The target is the bacterial large ribosomal subunit protein bL9.

Target sequence: MEVILKRDFISLGYEGDICKVKDGYARNYLIPRNIAVVKNAANLRTLAQMQKSLEKKRAKRKMEAEILKGKIVDITVVIPMKVAENGKLYGSVSQQTIVDALKEKEIDINKRDVHMEKHIKELGDFEVEIKLYHSVNANIKIKVVNVDENAAAEEVKEENTAAVEA

Starting binder: MSRKEALEELVRRLRKYRRLVREKGSANPEPMEVLMDILDLIDDIGLSDALMKRITNLADDSEKLPDEELIKKTNETIEAVKKEIRS

Computed backbone of the complex, before any changes:
Amino acid sequence: MEVILKRDFISLGYEGDICKVKDGYARNYLIPRNIAVVKNAANLRTLAQMQKSLEKKRAKRKMEAEILKGKIVDITVVIPMKVAENGKLYGSVSQQTIVDALKEKEIDINKRDVHMEKHIKELGDFEVEIKLYHSVNANIKIKVVNVDENAAAEEVKEENTAAVEA
Amino acid sequence: MSRKEALEELVRRLRKYRRLVREKGSANPEPMEVLMDILDLIDDIGLSDALMKRITNLADDSEKLPDEELIKKTNETIEAVKKEIRS
């Protein structure tokens, strides 16, 4: 069936979008939770009356997303992790881990906007895409480091920088 | 499809959801798509109100809870569906 979104819903789209979904998904979840309404003549008339307000909201959200993209493109997020004896991480870097790290930089995003195929379970350099709005995406660099080696690496980097400057 | 077959399919989809949450994380599209398929399937089964609520609440929980807690709740849901197969 087709539904009209009543609010932003990351997996489907934005307020006012018309989505085609499976009937049971709409009846058992989207409609009872007031996430969407059935696409019918009455609801299309309501949507039409709201179009000017929705256009203002979308323009504002797109502008905010473009500004945020300018702040976060080229950011490298360093995530110190504990490493077990066998060289594997004790845990993993998840979407929530990245959200928490960005929040420390005063950047708020939703975990579902962070695109990762799998949690990161090893040290290294990774690139993660963040969806900020329709057609507004930013890539960030993730550096997963050993918490003990990170402290040592930071100290060596500072010494090298001072030597070069001298 | 018989009611028993539909309940067995529900168990299969719940196990698939659990596996994808473990492997890819609940925020990714693949487990979300399976969850949508689960919510569509239950329309035809005639589940108890309690089980229906448990399954629809799992969709809410997928937005909020850590993956480990989601796996735990999915396991509980699987066991509840298996119990209904036997009744």

All structures and binding outcomes here were predicted by computer, and none was measured in an experiment.

The first candidate carried M36K, in the binder's second helix, where the methionine had rested against target Tyr25. Predicted binding was stronger, and this became the template, the design on which further mutations were made. Lys36 still lay against Tyr25, so the contacts did not really explain the gain. Possibly lysine preserved the hydrocarbon packing while offering a tip better suited to water.

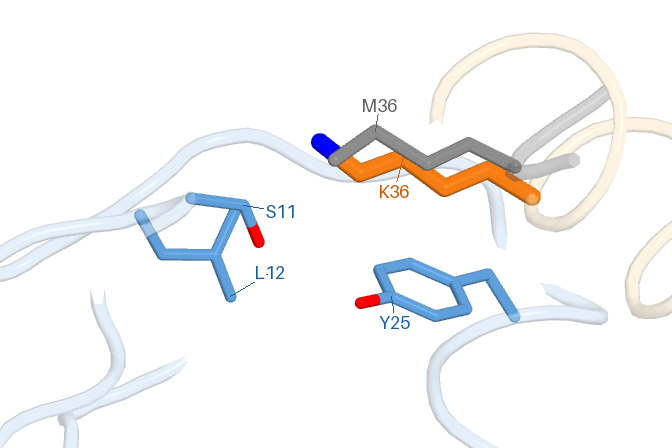
M36K near target Ser11, Leu12 and Tyr25, with the old side chain in gray, the new one in orange and target residues in blue. The close-ups each come from a single predicted structure, whose polar contacts are dashed; the text counts only contacts that most of the models share.

A59G removed a methyl group in the third helix that had touched target Tyr29. It was predicted to be neutral and was not kept. The backbones of binder Gly59 and Asp60 now hydrogen-bonded to Tyr29, which may have just offset the lost packing and glycine's cost in helix stability.

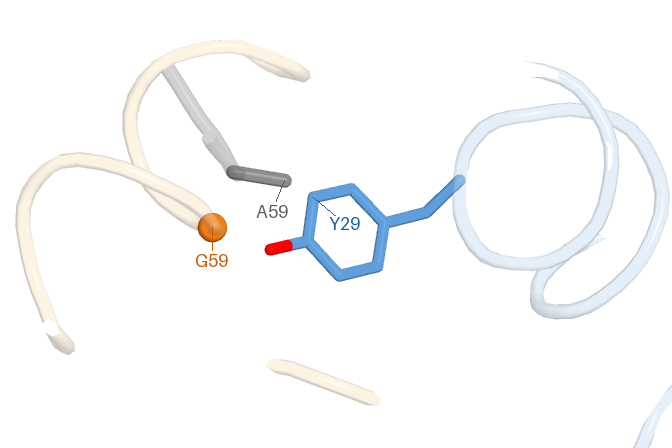
A59G beside target Tyr29.

Next door, D60I replaced an aspartate that had packed against and hydrogen-bonded to target Tyr29 and formed a salt bridge with Arg33. By the model, this candidate was far less likely to bind. Isoleucine merely leaned on Arg33, and binder Asn57 also lost its hydrogen bond to that arginine. The site seemed to need a carboxylate's charge and hydrogen bonding, which a hydrocarbon of similar size cannot supply.

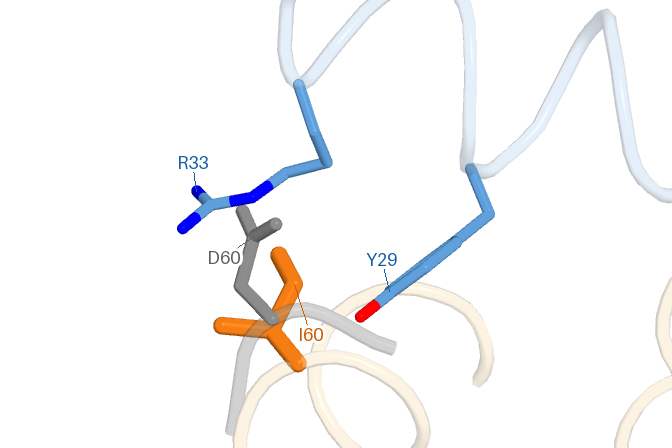
D60I with target Tyr29 and Arg33.

M32I+L39I+A59G combined the glycine with two mutations in the second helix. Met32 had only grazed target Phe9, Ser11 and Tyr25. Leu39 had sat against target Tyr25 and Tyr29, its backbone bonded to Asn28, and Ala59 had touched Tyr29. Predicted binding was about the same, so the template stayed. Ile39 reproduced the leucine's contacts, Ile32 remained marginal, and Gly59 again bonded to Tyr29. Meanwhile, binder Ala27 traded target Gln95 and Lys111 for Arg112, so gains and losses may have canceled.

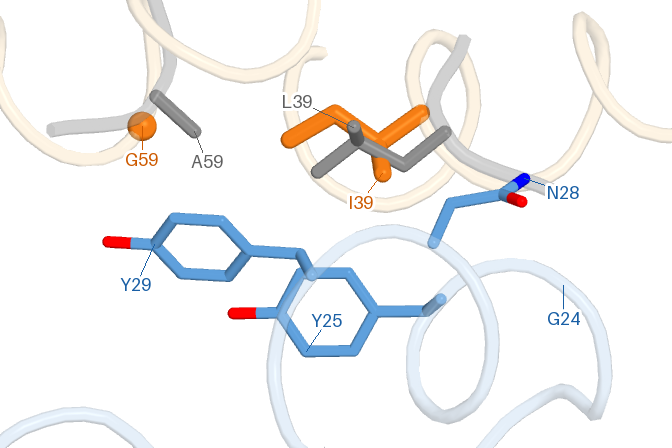
L39I and A59G among target Gly24, Tyr25, Asn28 and Tyr29.

In the loop after the first helix, S26E changed a serine that had hydrogen-bonded to target Lys111 and, through its backbone, to Arg112. The mutation was computed to make little difference and was dropped. Glu26 formed salt bridges with both residues, but binder Glu63 lost its own to Arg112. The new charge pairs probably replaced existing interactions more than they added to them.

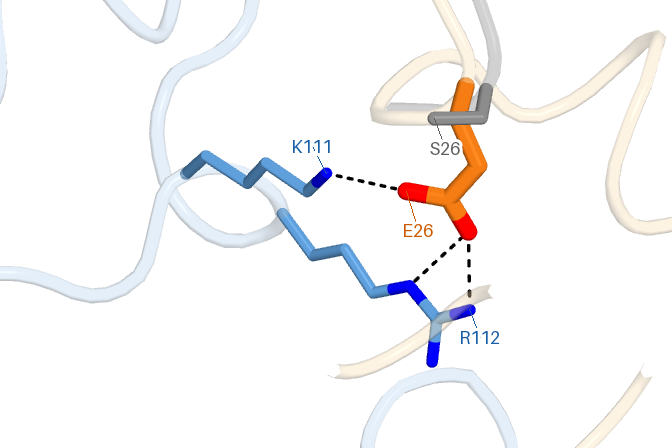
S26E with target Lys111 and Arg112.

L39E put an acid where leucine had packed against target Tyr25 and Tyr29. This was expected to reduce affinity. Glu39 kept the Tyr25 contact and the backbone bond to target Asn28 but no longer touched Tyr29. A carboxylate is costly to pull out of water, and these aromatic rings likely preferred a nonpolar partner.

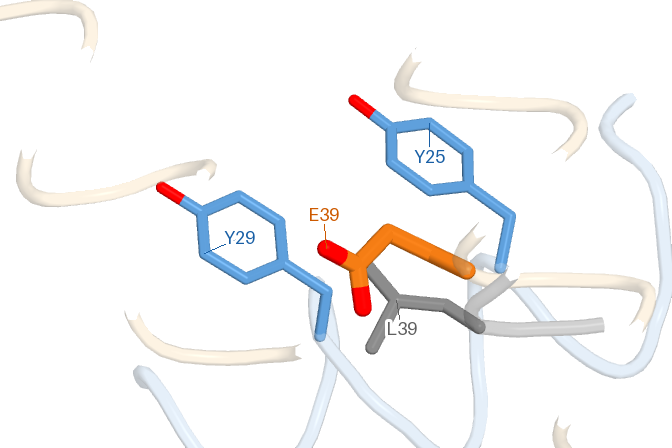
L39E next to target Tyr25 and Tyr29.

The next candidate was A27V+M32I+L39I. In the template, the loop residue Ala27 touched target Gln95 and Lys111, Met32 brushed the surface around Ser11, and Leu39 lay on the two tyrosines. The combination was predicted to be beneficial and became the template. Val27 reached target Arg112 as well, Ile32 settled against Ser11, and Ile39 kept Tyr25 but not Tyr29. The backbone of binder residues 23 to 25 gained hydrogen bonds to target His119 and Gln95, while Ser26 lost its bonds to Lys111 and Arg112. The loop may have found a better seat, though this candidate alone could not show which mutation was responsible.

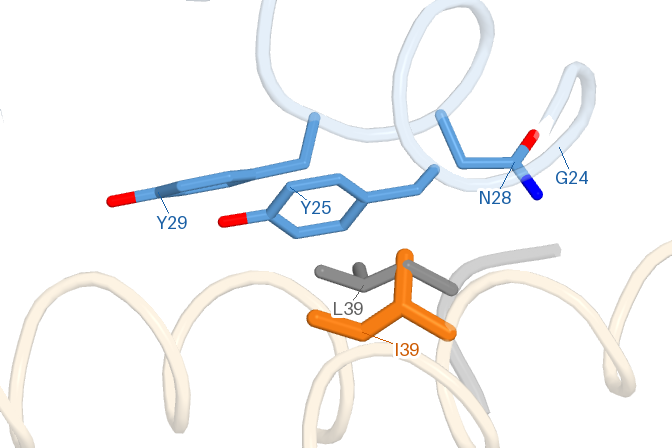
L39I with target Gly24, Tyr25, Asn28 and Tyr29.

A59G was then made on the new template, where the alanine still touched target Tyr29. It was computed to be favorable and was carried forward. As before, the backbones of binder Gly59 and Asp60 bonded to Tyr29, perhaps because losing the methyl let the ring approach the helix. Those bonds alone did not explain why the mutation helped only now. However, this candidate differed from the neutral M32I+L39I+A59G candidate solely by A27V, which suggested that the valine mattered and that the glycine's value depended on how the rest of the binder sat.

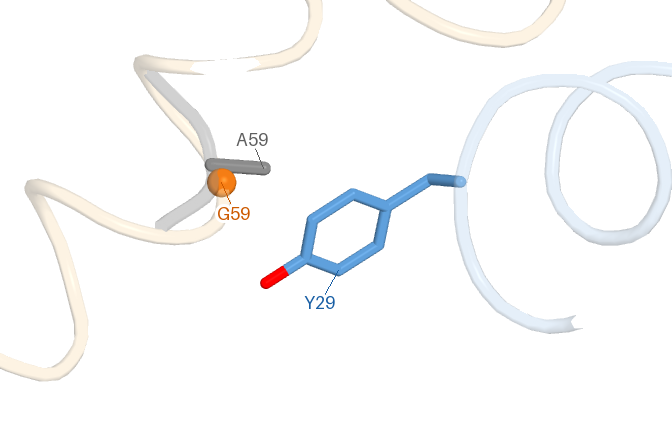
A59G and the neighboring target Tyr29.

R22K altered a first-helix residue that had met the target only through a backbone hydrogen bond to His119. Predicted binding was essentially unchanged, and the template kept its arginine. Lysine made the same bond and carried the same charge, which probably explained the indifference.

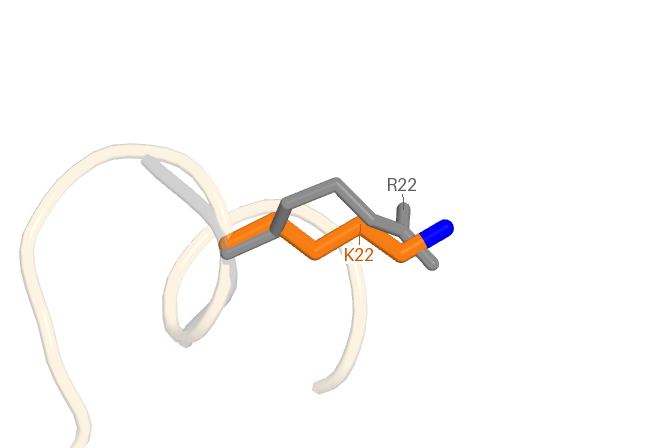
R22K, with no target residue near enough to be drawn.

G59I placed a branched side chain where the glycine backbone had bonded to target Tyr29. It was predicted to be strongly deleterious. Ile59 packed against target Tyr25 and Tyr29, but the backbone bonds from binder positions 59 and 60 disappeared, as did the contact of Thr56 with target Asn28. Since alanine had been workable and glycine at least as good, the likely trouble was bulk holding the helix away from the target.

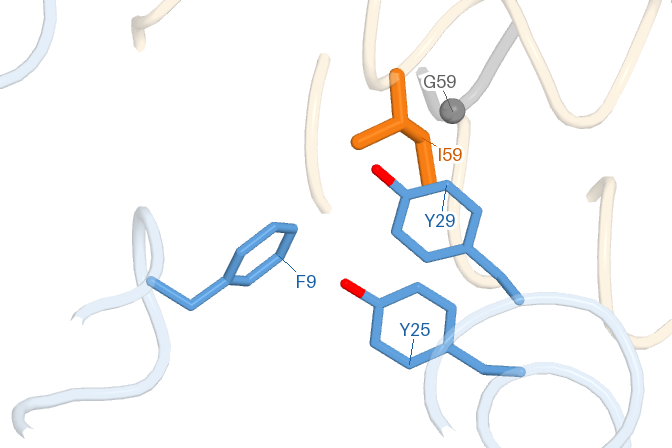
G59I among target Phe9, Tyr25 and Tyr29.

E23W+D43R+E63Q removed an acid from each of the first three helices. Glu23 had shared a backbone-to-backbone hydrogen bond with target His119. Asp43 had paired with target Arg27 and hydrogen-bonded to Asn28, and Glu63 had paired with target Arg7 while touching Phe9. The model made this candidate much less likely to bind and could not place it reliably. Losing salt bridges and setting an arginine opposite Arg27 were plausible causes, but the blame could not be assigned to any one mutation.

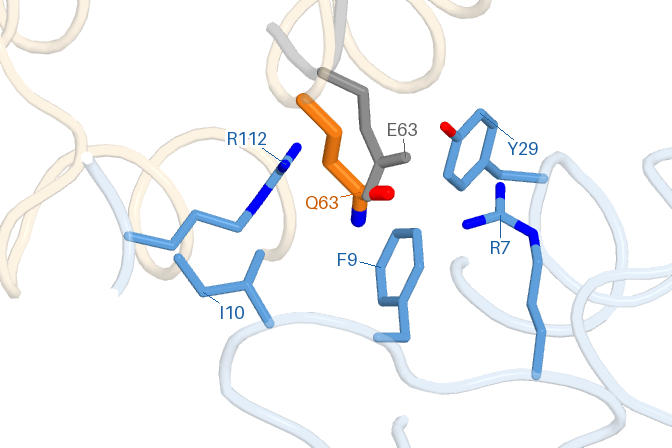
E63Q, overlaid on the template's pose, with target Arg7, Phe9, Ile10, Tyr29 and Arg112.

In the second helix, I42T shortened a side chain that had rested on target Asn28. Affinity was expected to stay about level, and the mutation was not adopted. Threonine hydrogen-bonded to the same asparagine, apparently an even trade for the packing.

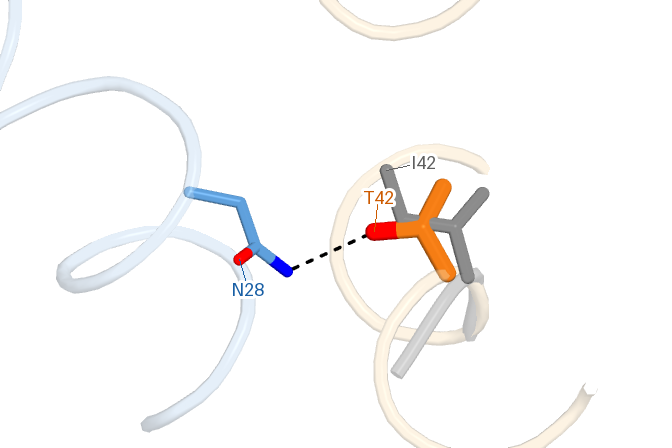
I42T beside target Asn28.

G25Y added an aromatic ring to the loop, at a glycine whose backbone had bonded to target His119. Predicted binding was far weaker. The new tyrosine touched target Gln95, Met116, Lys118 and His119 and hydrogen-bonded to the histidine. However, binder Glu23 and Lys24 lost their backbone bonds to His119 and Gln95, and Val27 left target Ile10. The ring probably disturbed a close backbone fit that was worth more than its own contacts.

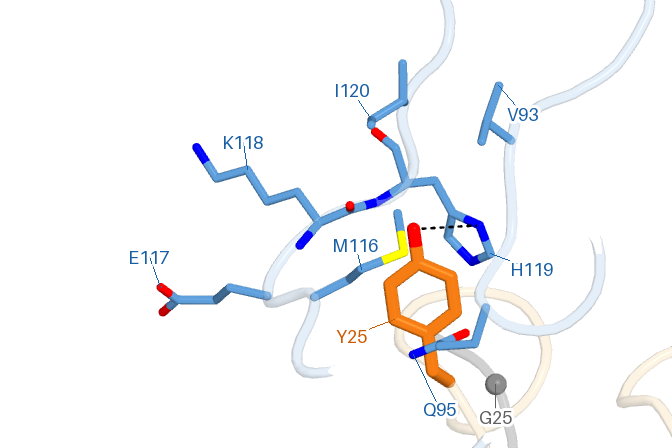
G25Y with target Val93, Gln95 and Met116 through Ile120.

I42R returned to the isoleucine lying against target Asn28. The mutation was predicted to be neutral, leaving the template as it was. Arg42 found no lasting partner, and binder Asp43 lost its hydrogen bond to Asn28 while the backbone of Leu41 gained one. Together with the threonine result, this suggested that the side chain at position 42 contributed little.

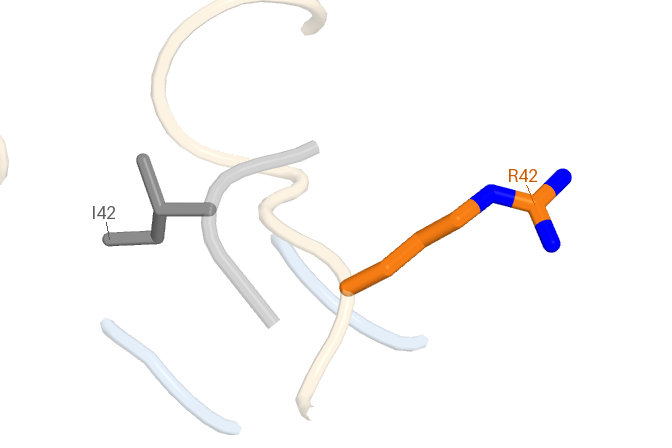
I42R, with the template overlaid on the new pose and no target residue near enough to be drawn.

In the fourth helix, D67K reversed the charge of an aspartate that had formed a salt bridge with target Lys111. The change was computed to be unfavorable. Lys67 lay against target His119 instead, which apparently did not make up for losing the charge pair and bringing a positive group near a basic patch.

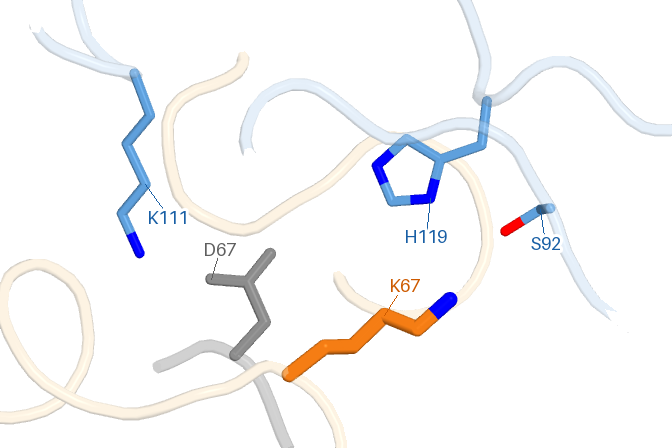
D67K with target Ser92, Lys111 and His119.

D40K made the same substitution in the second helix, where Asp40 had nestled against target Lys22 and Gly24 and hydrogen-bonded to the Gly24 backbone. It was expected to reduce affinity sharply, and no dependable binding arrangement emerged. A lysine side chain cannot accept a hydrogen bond from a backbone amide, and it was probably also repelled by target Lys22.

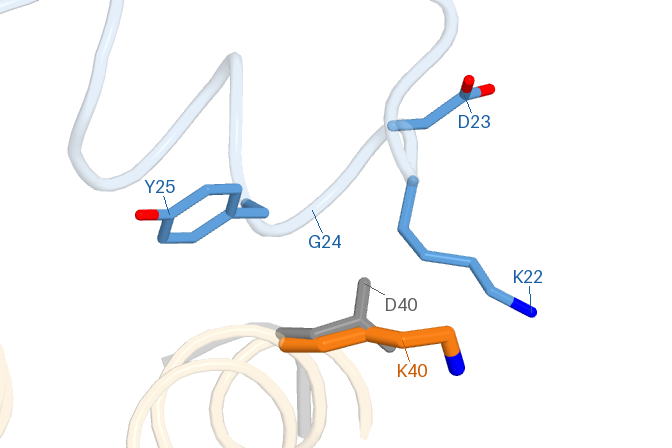
D40K with target Lys22, Asp23, Gly24 and Tyr25.

The best design overall was A27V+M32I+M36K+L39I+A59G. Its predicted binding was much stronger than that of the starting binder, and its interface was modelled with confidence.

Final binder: MSRKEALEELVRRLRKYRRLVREKGSVNPEPIEVLKDIIDLIDDIGLSDALMKRITNLGDDSEKLPDEELIKKTNETIEAVKKEIRS

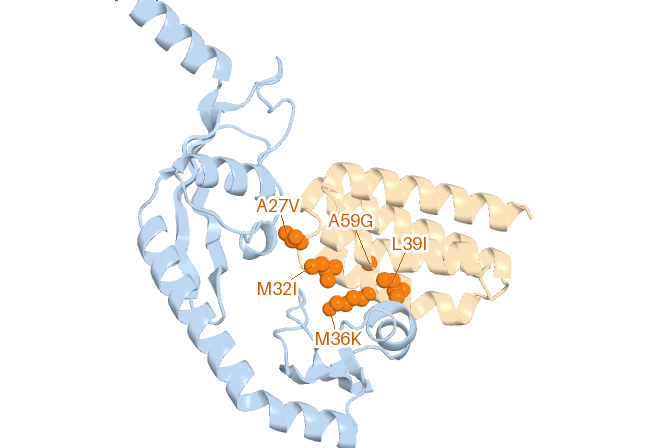
The final complex, with the target in pale blue, the binder in pale orange and the side chains that differ from the start as orange spheres.

Taken together, the predictions favored a binder that met the target's basic residues with acids: Asp37 and Asp40 at target Lys22, Asp43 at Arg27, Asp60 at Arg33, Glu63 at Arg7 and Asp67 at Lys111. Single mutations supported this at positions 40, 60 and 67, whereas 43 and 63 were changed only in a group and 37 was never varied. Around target Tyr25 and Tyr29, the model preferred lysine at binder position 36, a nonpolar leucine or isoleucine at 39, and a very small residue at 59, ideally glycine once Val27 was present.

Near target Gln95 and His119, the predictions favored a close backbone approach, with glycine at binder position 25 and a compact hydrophobic valine at 27. Positions 22, 26 and 42 tolerated the substitutions tried. The changes to avoid were bulk at 25 or 59, an acid at 39, and loss or reversal of the interface's negative charges. Extra side-chain contacts were a poor bargain in these predictions when they came at the cost of a snug backbone fit.